Nanobody substitutions against a bacterial cupin

The target is a bacterial cupin type-2 domain-containing protein.

Target sequence: MIVRQAEVVPFDFYGLEIRDYTARQEGSSSVAEIIVPGGAGHPEAWSKRSDKYYYLISGQILFNIDGDPITLNAGDLCVIKKGQHFSYSNNSVEPARMILVHTPSFDLESEVIMEYKA

Starting nanobody, numbered sequentially along the chain: QVQLAESGGGLVQAGGSLRLSCAASGRLSSGGNMGWFRQAPGKERDFVAGIWISTGTTYYADSVKGRFTITRDNYKNTLYLQMDSLKPEDTAVYYCKGYTLDEEYKRVDAVWGQGTLVTVSS

Predicted starting complex, target first:
């Protein structure tokens, strides 16, 4: 089975452009493409269910994983285990492009976005 | 419905300073960011500066690092942009952006302000 990029409608999540290639499939894993415009990023979050694999195709992304800052460069893989808190940002003007794999497959109800009272 | 209202734009000479404000009329997602963007005449809208609401961590476009400072007043629910050492290249309409989260449906929506014009004369 082939999923063509042109057939995947992107959606916006905190400024990220996300194409979920496996949104209409049952399976053990989920695969998405993420475009991170300059100045965009992902809020602090964690998963009750899935490990996340971020492969950076182009650009540069600053991740924070359980409080530790880590720079991801093109060709690198970042692994976020279930339960780990993460965030990331693109601090350049150039967009970044990543592939995201969830295993087990993505489940929206299992995702926790951190909301803090300041 | 959350609204963002920018203020503080105007005409200033090169080397001068301005402080922009962005007041939010309701609750923004505390797990998200707020940011400033600008659109110069004939250009696309570009990122300027952002702040993570939960941590206060800031980040800047390279073109403004060291000259601009983003801050947020949690009690007033207001975002600020202090712009120092202004250059003619900083002339643009400046926009504030934030996000709302519908926790029940996990729906995230961007919220934009109306924009405030900054003109830097040489």
């Amino acid at each position: 089975m082939i999923v063509r990029q042109a057939e995947v409608v992107p959606f916006d999540f905190y400024g990220l452009e996300i194409r979920d290639y496996t949104a209409r499939q049952e399976g053990s894993s989920s695969v998405a493409e993420i475009i991170v415009p300059g100045g965009a990023g992902h809020p602090e979050a964690w998963s009750k269910r899935s490990d996340k694999y971020y492969y950076l195709i182009s650009g540069q992304i600053l991740f924070n994983i359980d409080g530790d800052p880590i720079t991801l460069n093109a060709g690198d893989l970042c692994v976020i285990k279930k339960g780990q808190h993460f965030s990331y940002s693109n601090n350049s003007v150039e967009p970044a492009r990543m592939i995201l794999v969830h295993t087990p497959s993505f489940d929206l109800e299992s995702e926790v976005i951190m909301e803090y009272k300041a | 419905q959350v609204q963002l209202a920018e203020s503080g734009g105007g005409l200033v000479q090169a080397g001068g300073s301005l402080r922009l404000s962005c007041a939010a009329s309701g609750r923004l997602s505390s797990g998200g960011n707020m940011g400033w963007f600008r659109q110069a005449p004939g250009k696309e809208r570009d990122f300027v500066a952002g702040i993570w609401i939960s941590t206060g961590t800031t980040y800047y476009a390279d073109s403004v690092k060291g000259r601009f400072t983003i801050t947020r007043d949690n009690y007033k629910n207001t975002l600020y942009l202090q712009m120092d050492s202004l250059k003619p290249e900083d002339t643009a309409v400046y926009y504030c952006k934030g996000y709302t989260l519908d926790e029940e449906y996990k729906r995230v929506d961007a919220v934009w302000g109306q924009g405030t014009l900054v003109t830097v004369s040489s």

Every structure and binding effect described here is a computed prediction, and nothing has been measured.

1. The nanobody receives Asn33Gln in CDR1, Ile53Leu in CDR2, and Tyr105Gly and Arg107Ser in CDR3, and scores below the starting design, which remains the working design. Originally, Asn33 grazes target Gly39 and Gly41, Tyr105 grazes target Leu108, and the other two make no steady contact. The variant cannot be placed on the target with confidence, and no single substitution can be blamed.

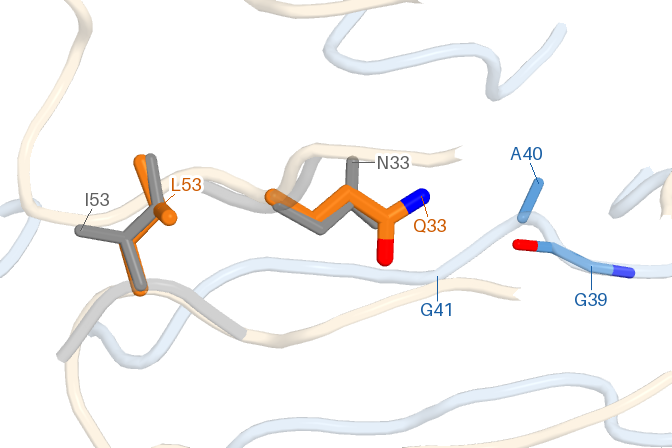
Asn33Gln and Ile53Leu near target Gly39, Ala40 and Gly41, with the variant laid onto the earlier pose; old side chains are gray, new ones orange and target residues blue. These views use one predicted model apiece and draw its polar contacts as dashes; the text follows the consensus of the predictions, so the two can differ.

2. Thr55Asn, in CDR2, scores about level with the working design and is not kept. Neither side chain holds a steady contact. Elsewhere, binder Phe47, Tyr59 and Tyr99 gain packing against target Asn91, Ser89 and Gly15, respectively, without apparent benefit.

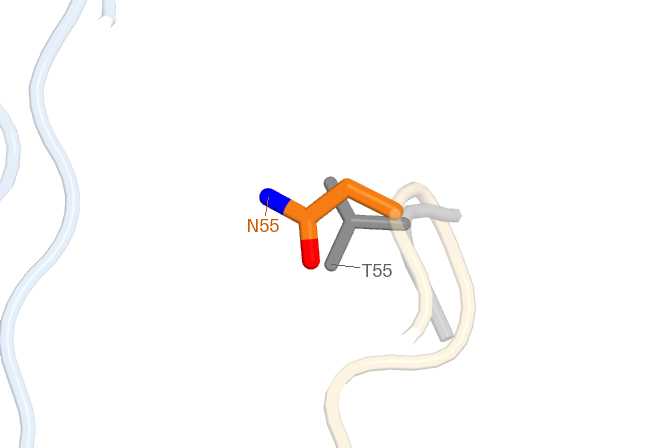
Thr55Asn, with no target residue close enough to be drawn.

3. With Gly31Ala in CDR1, the model finds binding about as likely as before, and the working design stands. The glycine lies at the fringe of target Pro43, Glu44, Met114 and Glu115. The variant's position is uncertain, so what the added methyl group touches is unknown.

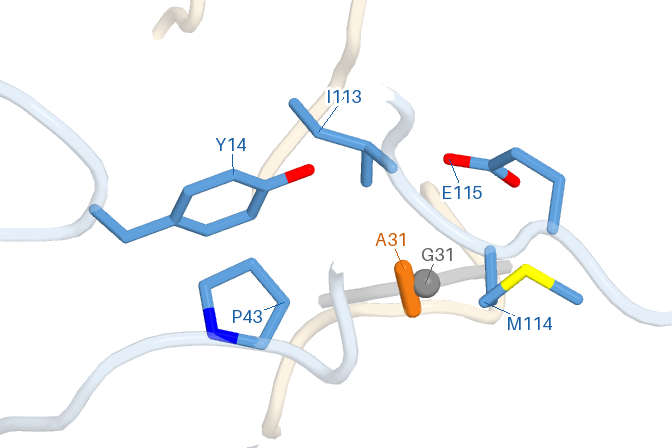
Gly31Ala with target Tyr14, Pro43, Ile113, Met114 and Glu115.

4. Combining Gly31Ala, Asn33Gln, Ile53Leu and Thr55Asn gives a nanobody more likely to bind, by the model, and it becomes the working design. Ala31 now rests against target Glu115. The longer Gln33 brushes target Tyr14 and Ala40 as well as Gly39 and Gly41, while Leu53 and Asn55 come within reach of target Tyr116 and Glu44. The extra packing seen in trial 2 returns, although binder Ser29, Ser30 and Leu101 each give up an interaction with target Glu115. None of these substitutions belongs to an earlier improvement, so they may depend on one another.

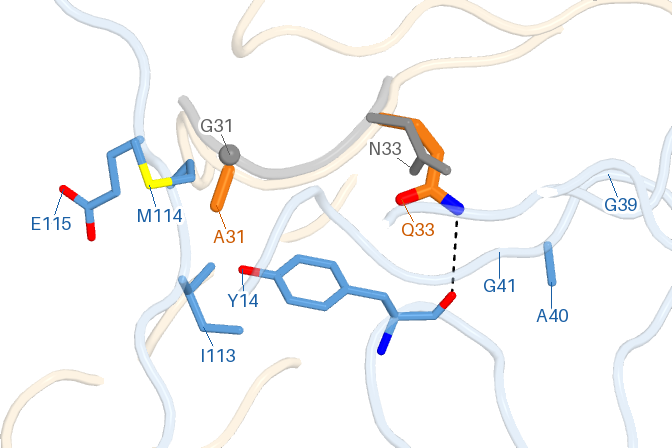
Gly31Ala and Asn33Gln with target Tyr14, Gly39 to Gly41, and Ile113 to Glu115.

5. Gly32Thr, in CDR1, scores far below the working design and is dropped. The glycine only skims target Tyr14, and the variant has no reliable placement. Glycine takes up little room and allows backbone angles that a branched threonine resists, so this position probably matters for space or loop shape.

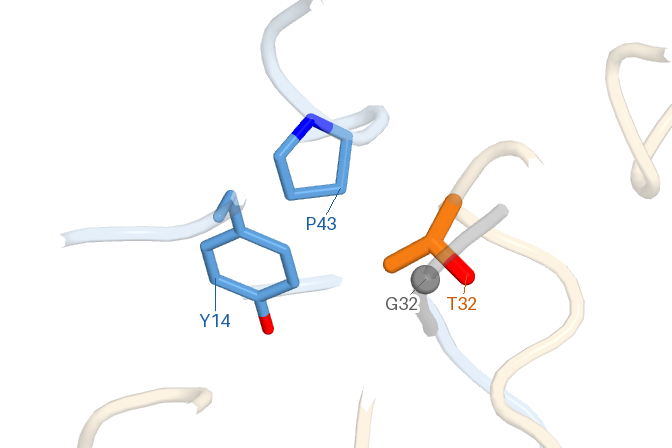
Gly32Thr with target Tyr14 and Pro43.

6. A variant carrying Ser30Ile in CDR1 with Ser54Leu and Tyr59His in CDR2 is much less likely to bind, by the model, and is set aside. Before the change, Ser30 lies against target Tyr116, and Ser54 is marginally in touch with target Met114 and Tyr116. Tyr59 hydrogen-bonds to the backbone of target Gly39 and packs against Gly39, Ser89 and Asn91. No confident complex emerges afterward. The shorter histidine may fail to reach that backbone, or the bulkier replacements for serine may crowd the target; the trial cannot separate these explanations.

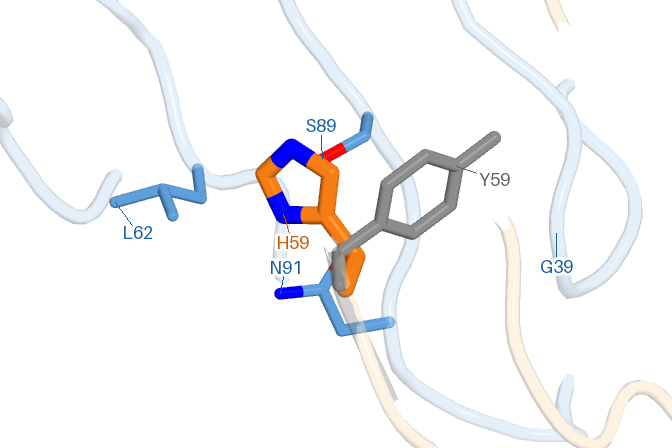
Tyr59His with target Gly39, Leu62, Ser89 and Asn91, the variant laid onto the earlier pose.

7. Ser29Asp in CDR1, Thr57Asn in CDR2 and Asp109Ile in CDR3 together score above the working design, and all are carried forward. Asp29 preserves the serine's packing and hydrogen bond with target Tyr14, and a carboxylate is a good acceptor for a tyrosine hydroxyl. Asn57 lightly touches target Asn64, where threonine had no steady partner, and position 109 stays out of contact. Binder Ser30 gains a backbone-to-backbone hydrogen bond with target Tyr116, while binder Tyr99 loses its packing on target Gly15. A better-seated CDR1 could explain the gain, though no substitution is isolated.

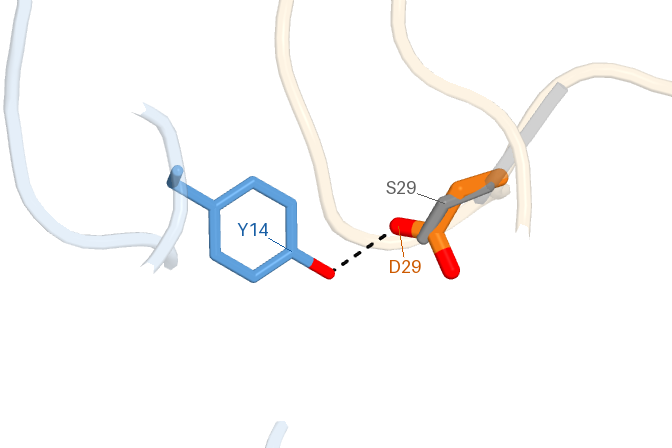
Ser29Asp beside target Tyr14.

8. Trp52Ile, in CDR2, leaves the nanobody far less likely to bind, by the model, and the tryptophan stays. Its indole lies across target Gly41, His42 and Pro43, whereas the isoleucine variant finds no dependable pose. A broad, flat ring suits the exposed backbone of a glycine and the ring of a proline, and isoleucine presumably cannot cover the same surface.

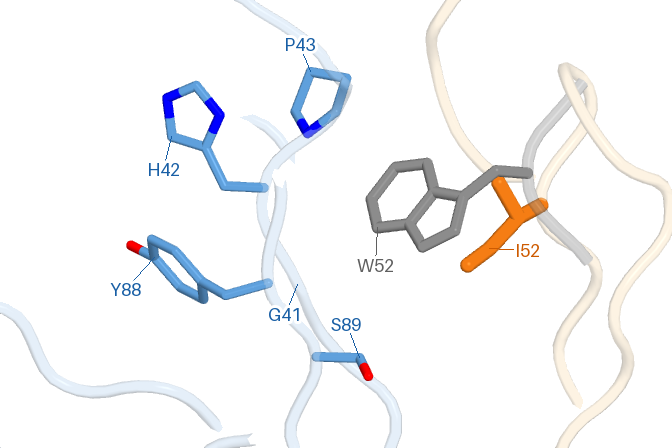
Trp52Ile with target Gly41, His42, Pro43, Tyr88 and Ser89.

9. Leu53Gly and Ser54Asp in CDR2, joined by Tyr99Lys in CDR3, score well below the working design and are discarded. In the working design, Leu53 just reaches target Tyr116, Ser54 sits against target Glu115, and Tyr99 both packs against target Tyr14 and hydrogen-bonds to its backbone. The variant's placement is unresolved. Losing the aromatic ring, loosening CDR2 and putting an acid beside a glutamate are all plausible costs.

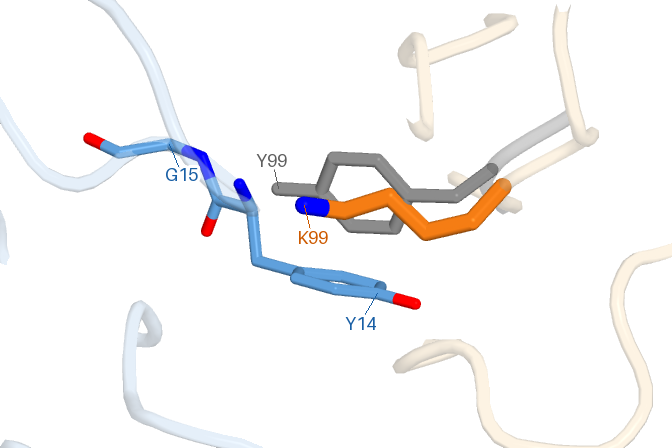
Tyr99Lys with target Tyr14 and Gly15, the variant laid onto the earlier pose.

10. On its own, Ser54Asp also scores far below the working design, which is retained. Serine's contact with target Glu115 gives way to a complex that cannot be modelled confidently. The somewhat larger aspartate may fit poorly, and repulsion from the glutamate could add to the penalty. This substitution would suffice to account for trial 9, so that trial says little about positions 53 and 99.

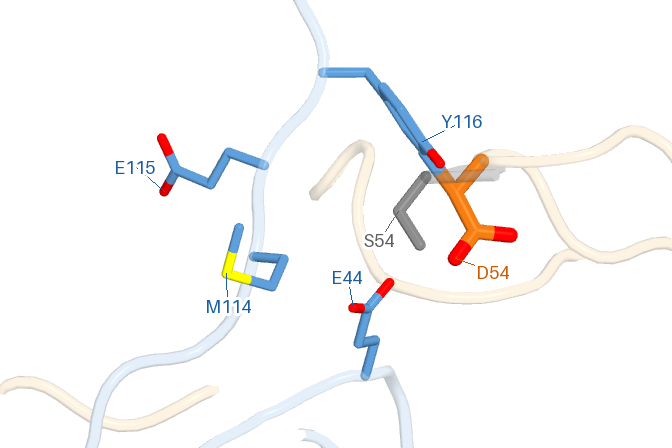
Ser54Asp with target Glu44, Met114, Glu115 and Tyr116.

11. Trp52Phe is paired with three reversions, Ala31Gly, Leu53Ile and Asn57Thr; by the model, the result is much less likely to bind, and it is not adopted. The original residues supply the indole's packing over target Gly41 to Pro43, the methyl contact with target Glu115, and slight contacts with target Tyr116 and Asn64. No trustworthy pose remains. Phenylalanine is aromatic but smaller than tryptophan, so lost coverage would agree with trial 8, although the reversions also undo parts of earlier improvements.

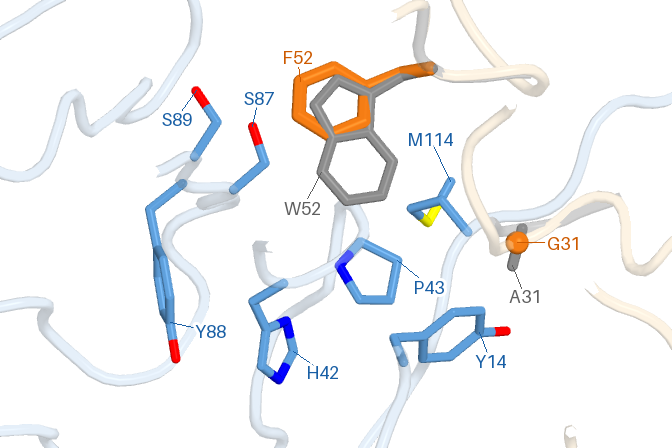
Trp52Phe and Ala31Gly with target Tyr14, His42, Pro43, Ser87 to Ser89, and Met114, the variant laid onto the earlier pose.

12. Leu101Trp, in CDR3, scores above the working design and takes its place. Neither the leucine, at this stage, nor the tryptophan touches the target steadily. The contacts do not explain the gain, which might arise from the shape of the loop.

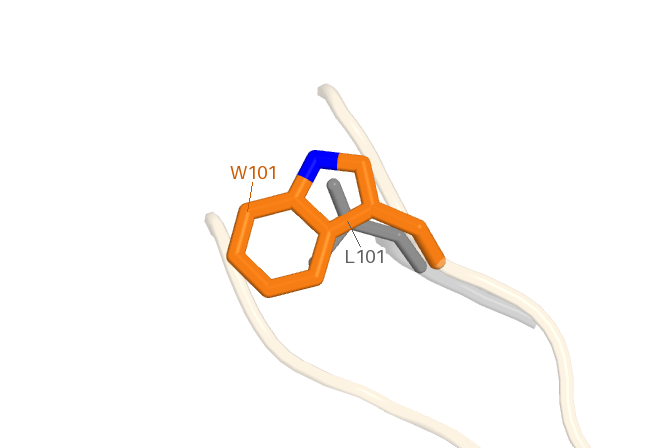
Leu101Trp, with no target residue near enough to show.

13. Tyr105Leu, also in CDR3, makes the nanobody more likely to bind, by the model, and is kept. This position lacks a steady partner on the target both before and after, so any benefit is presumably indirect.

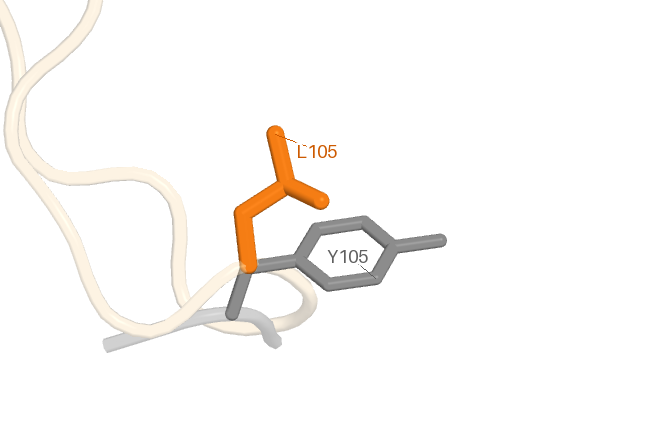
Tyr105Leu, with no target residue within drawing range.

14. The combination of Ser30Ala, Leu53Pro and Ser54Gly scores far below the working design and is rejected. Ala30 packs against target Glu115 and Tyr116 but lacks the serine's backbone hydrogen bond to Tyr116. Pro53 loses the leucine's light contact with that tyrosine, and Gly54 leaves Glu115, merely brushing Tyr116. Binder Asn74 gains packing on target Ala118. However, binder Ala31 comes away from target Glu115, and the hydrogen bonds from binder Trp52 to target Ser89 and binder Asn55 to target Glu44 disappear. Proline and glycine side by side may reshape CDR2, but their effect cannot be separated from that of Ala30.

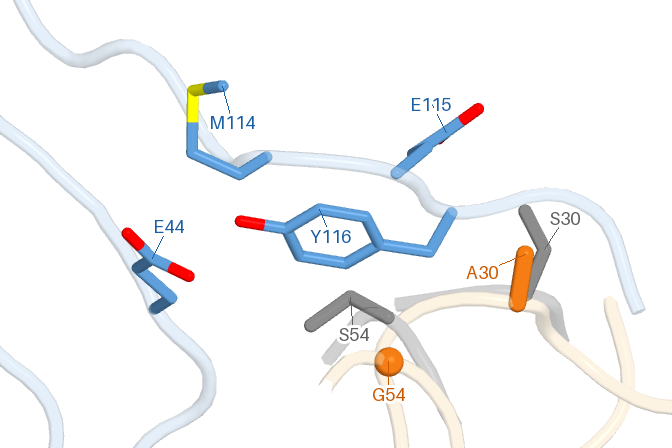
Ser30Ala and Ser54Gly with target Glu44, Met114, Glu115 and Tyr116.

15. With Ser30Arg, the nanobody is less likely to bind, by the model, so serine is retained. Arginine still packs against target Tyr116, but the backbone hydrogen bond is lost, and no salt bridge to nearby target Glu115 appears. Binder Ala31 loses its packing on that glutamate, and binder Trp52 and Tyr60 lose hydrogen bonds to target Ser89 and Asn91. Since the alanine variant lacks the same backbone bond, serine may help hold CDR1 in position to form it.

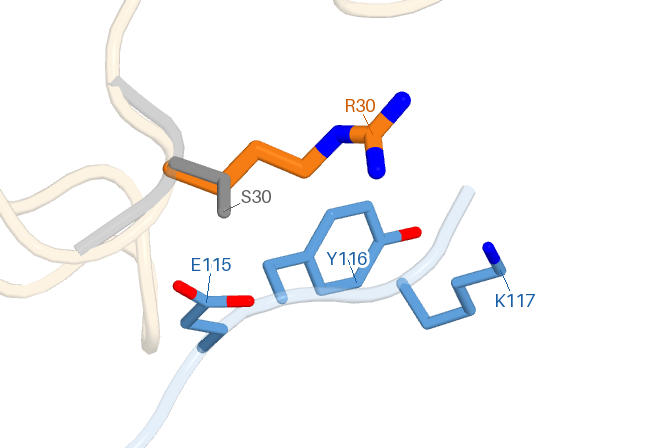
Ser30Arg with target Glu115, Tyr116 and Lys117.

16. Ser54Thr scores far below the working design and is not carried forward. Threonine keeps the contact with target Glu115 and adds one with Tyr116, yet the same Ala31, Trp52 and Asn55 interactions vanish as in trial 14. Even one extra methyl group seems to displace neighboring residues. Taken with the aspartate, leucine and glycine variants, this suggests a close fit for serine, with charge at most part of the explanation.

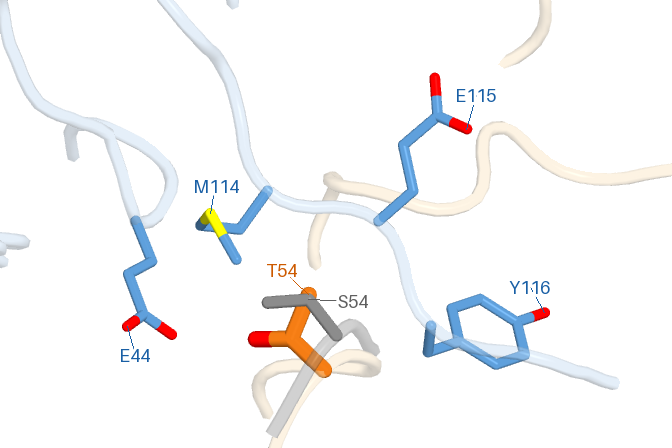
Ser54Thr with target Glu44, Met114, Glu115 and Tyr116.

The best design is the one reached in trial 13. It carries Ser29Asp, Gly31Ala, Asn33Gln, Ile53Leu, Thr55Asn, Thr57Asn, Leu101Trp, Tyr105Leu and Asp109Ile, scores far above the starting nanobody, and has a confidently predicted interface.

Final sequence: QVQLAESGGGLVQAGGSLRLSCAASGRLDSAGQMGWFRQAPGKERDFVAGIWLSNGNTYYADSVKGRFTITRDNYKNTLYLQMDSLKPEDTAVYYCKGYTWDEELKRVIAVWGQGTLVTVSS

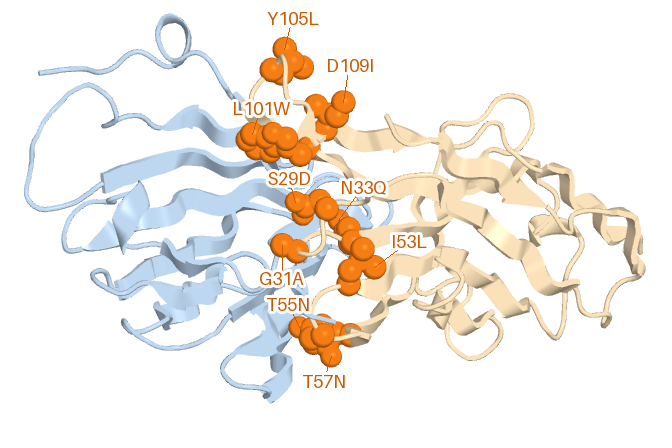
The whole final complex, with the target in pale blue, the binder in pale orange and side chains that differ from the start as orange spheres.

The predictions favor aromatic cover over the target's stretch from Gly38 to Pro43 and neighboring Ser89 and Asn91. Binder Trp52 has the clearest support, supplying broad packing and a hydrogen bond to Ser89. Binder Phe47 and Tyr59 pack alongside it, and Tyr59 and Gln33 hydrogen-bond to the backbone of target Gly39. Target Tyr14 is met by binder Asp29, Tyr99 and Val108, a mix of hydrogen bonding and packing whose individual contributions remain untested.

Against target Glu115 and Tyr116, the model prefers small binder residues: serine at 30 and 54 and, in combination with other changes, alanine at 31. Binder Asn55 and Asn74 add hydrogen bonds to target Glu44 and Tyr116. Away from the target, Trp101 and Leu105 are favored for reasons the contacts leave open. The changes to avoid, on these predictions, are shrinking Trp52, replacing Gly32 with a branched residue, putting a long side chain at 30, and adding bulk or negative charge at 54.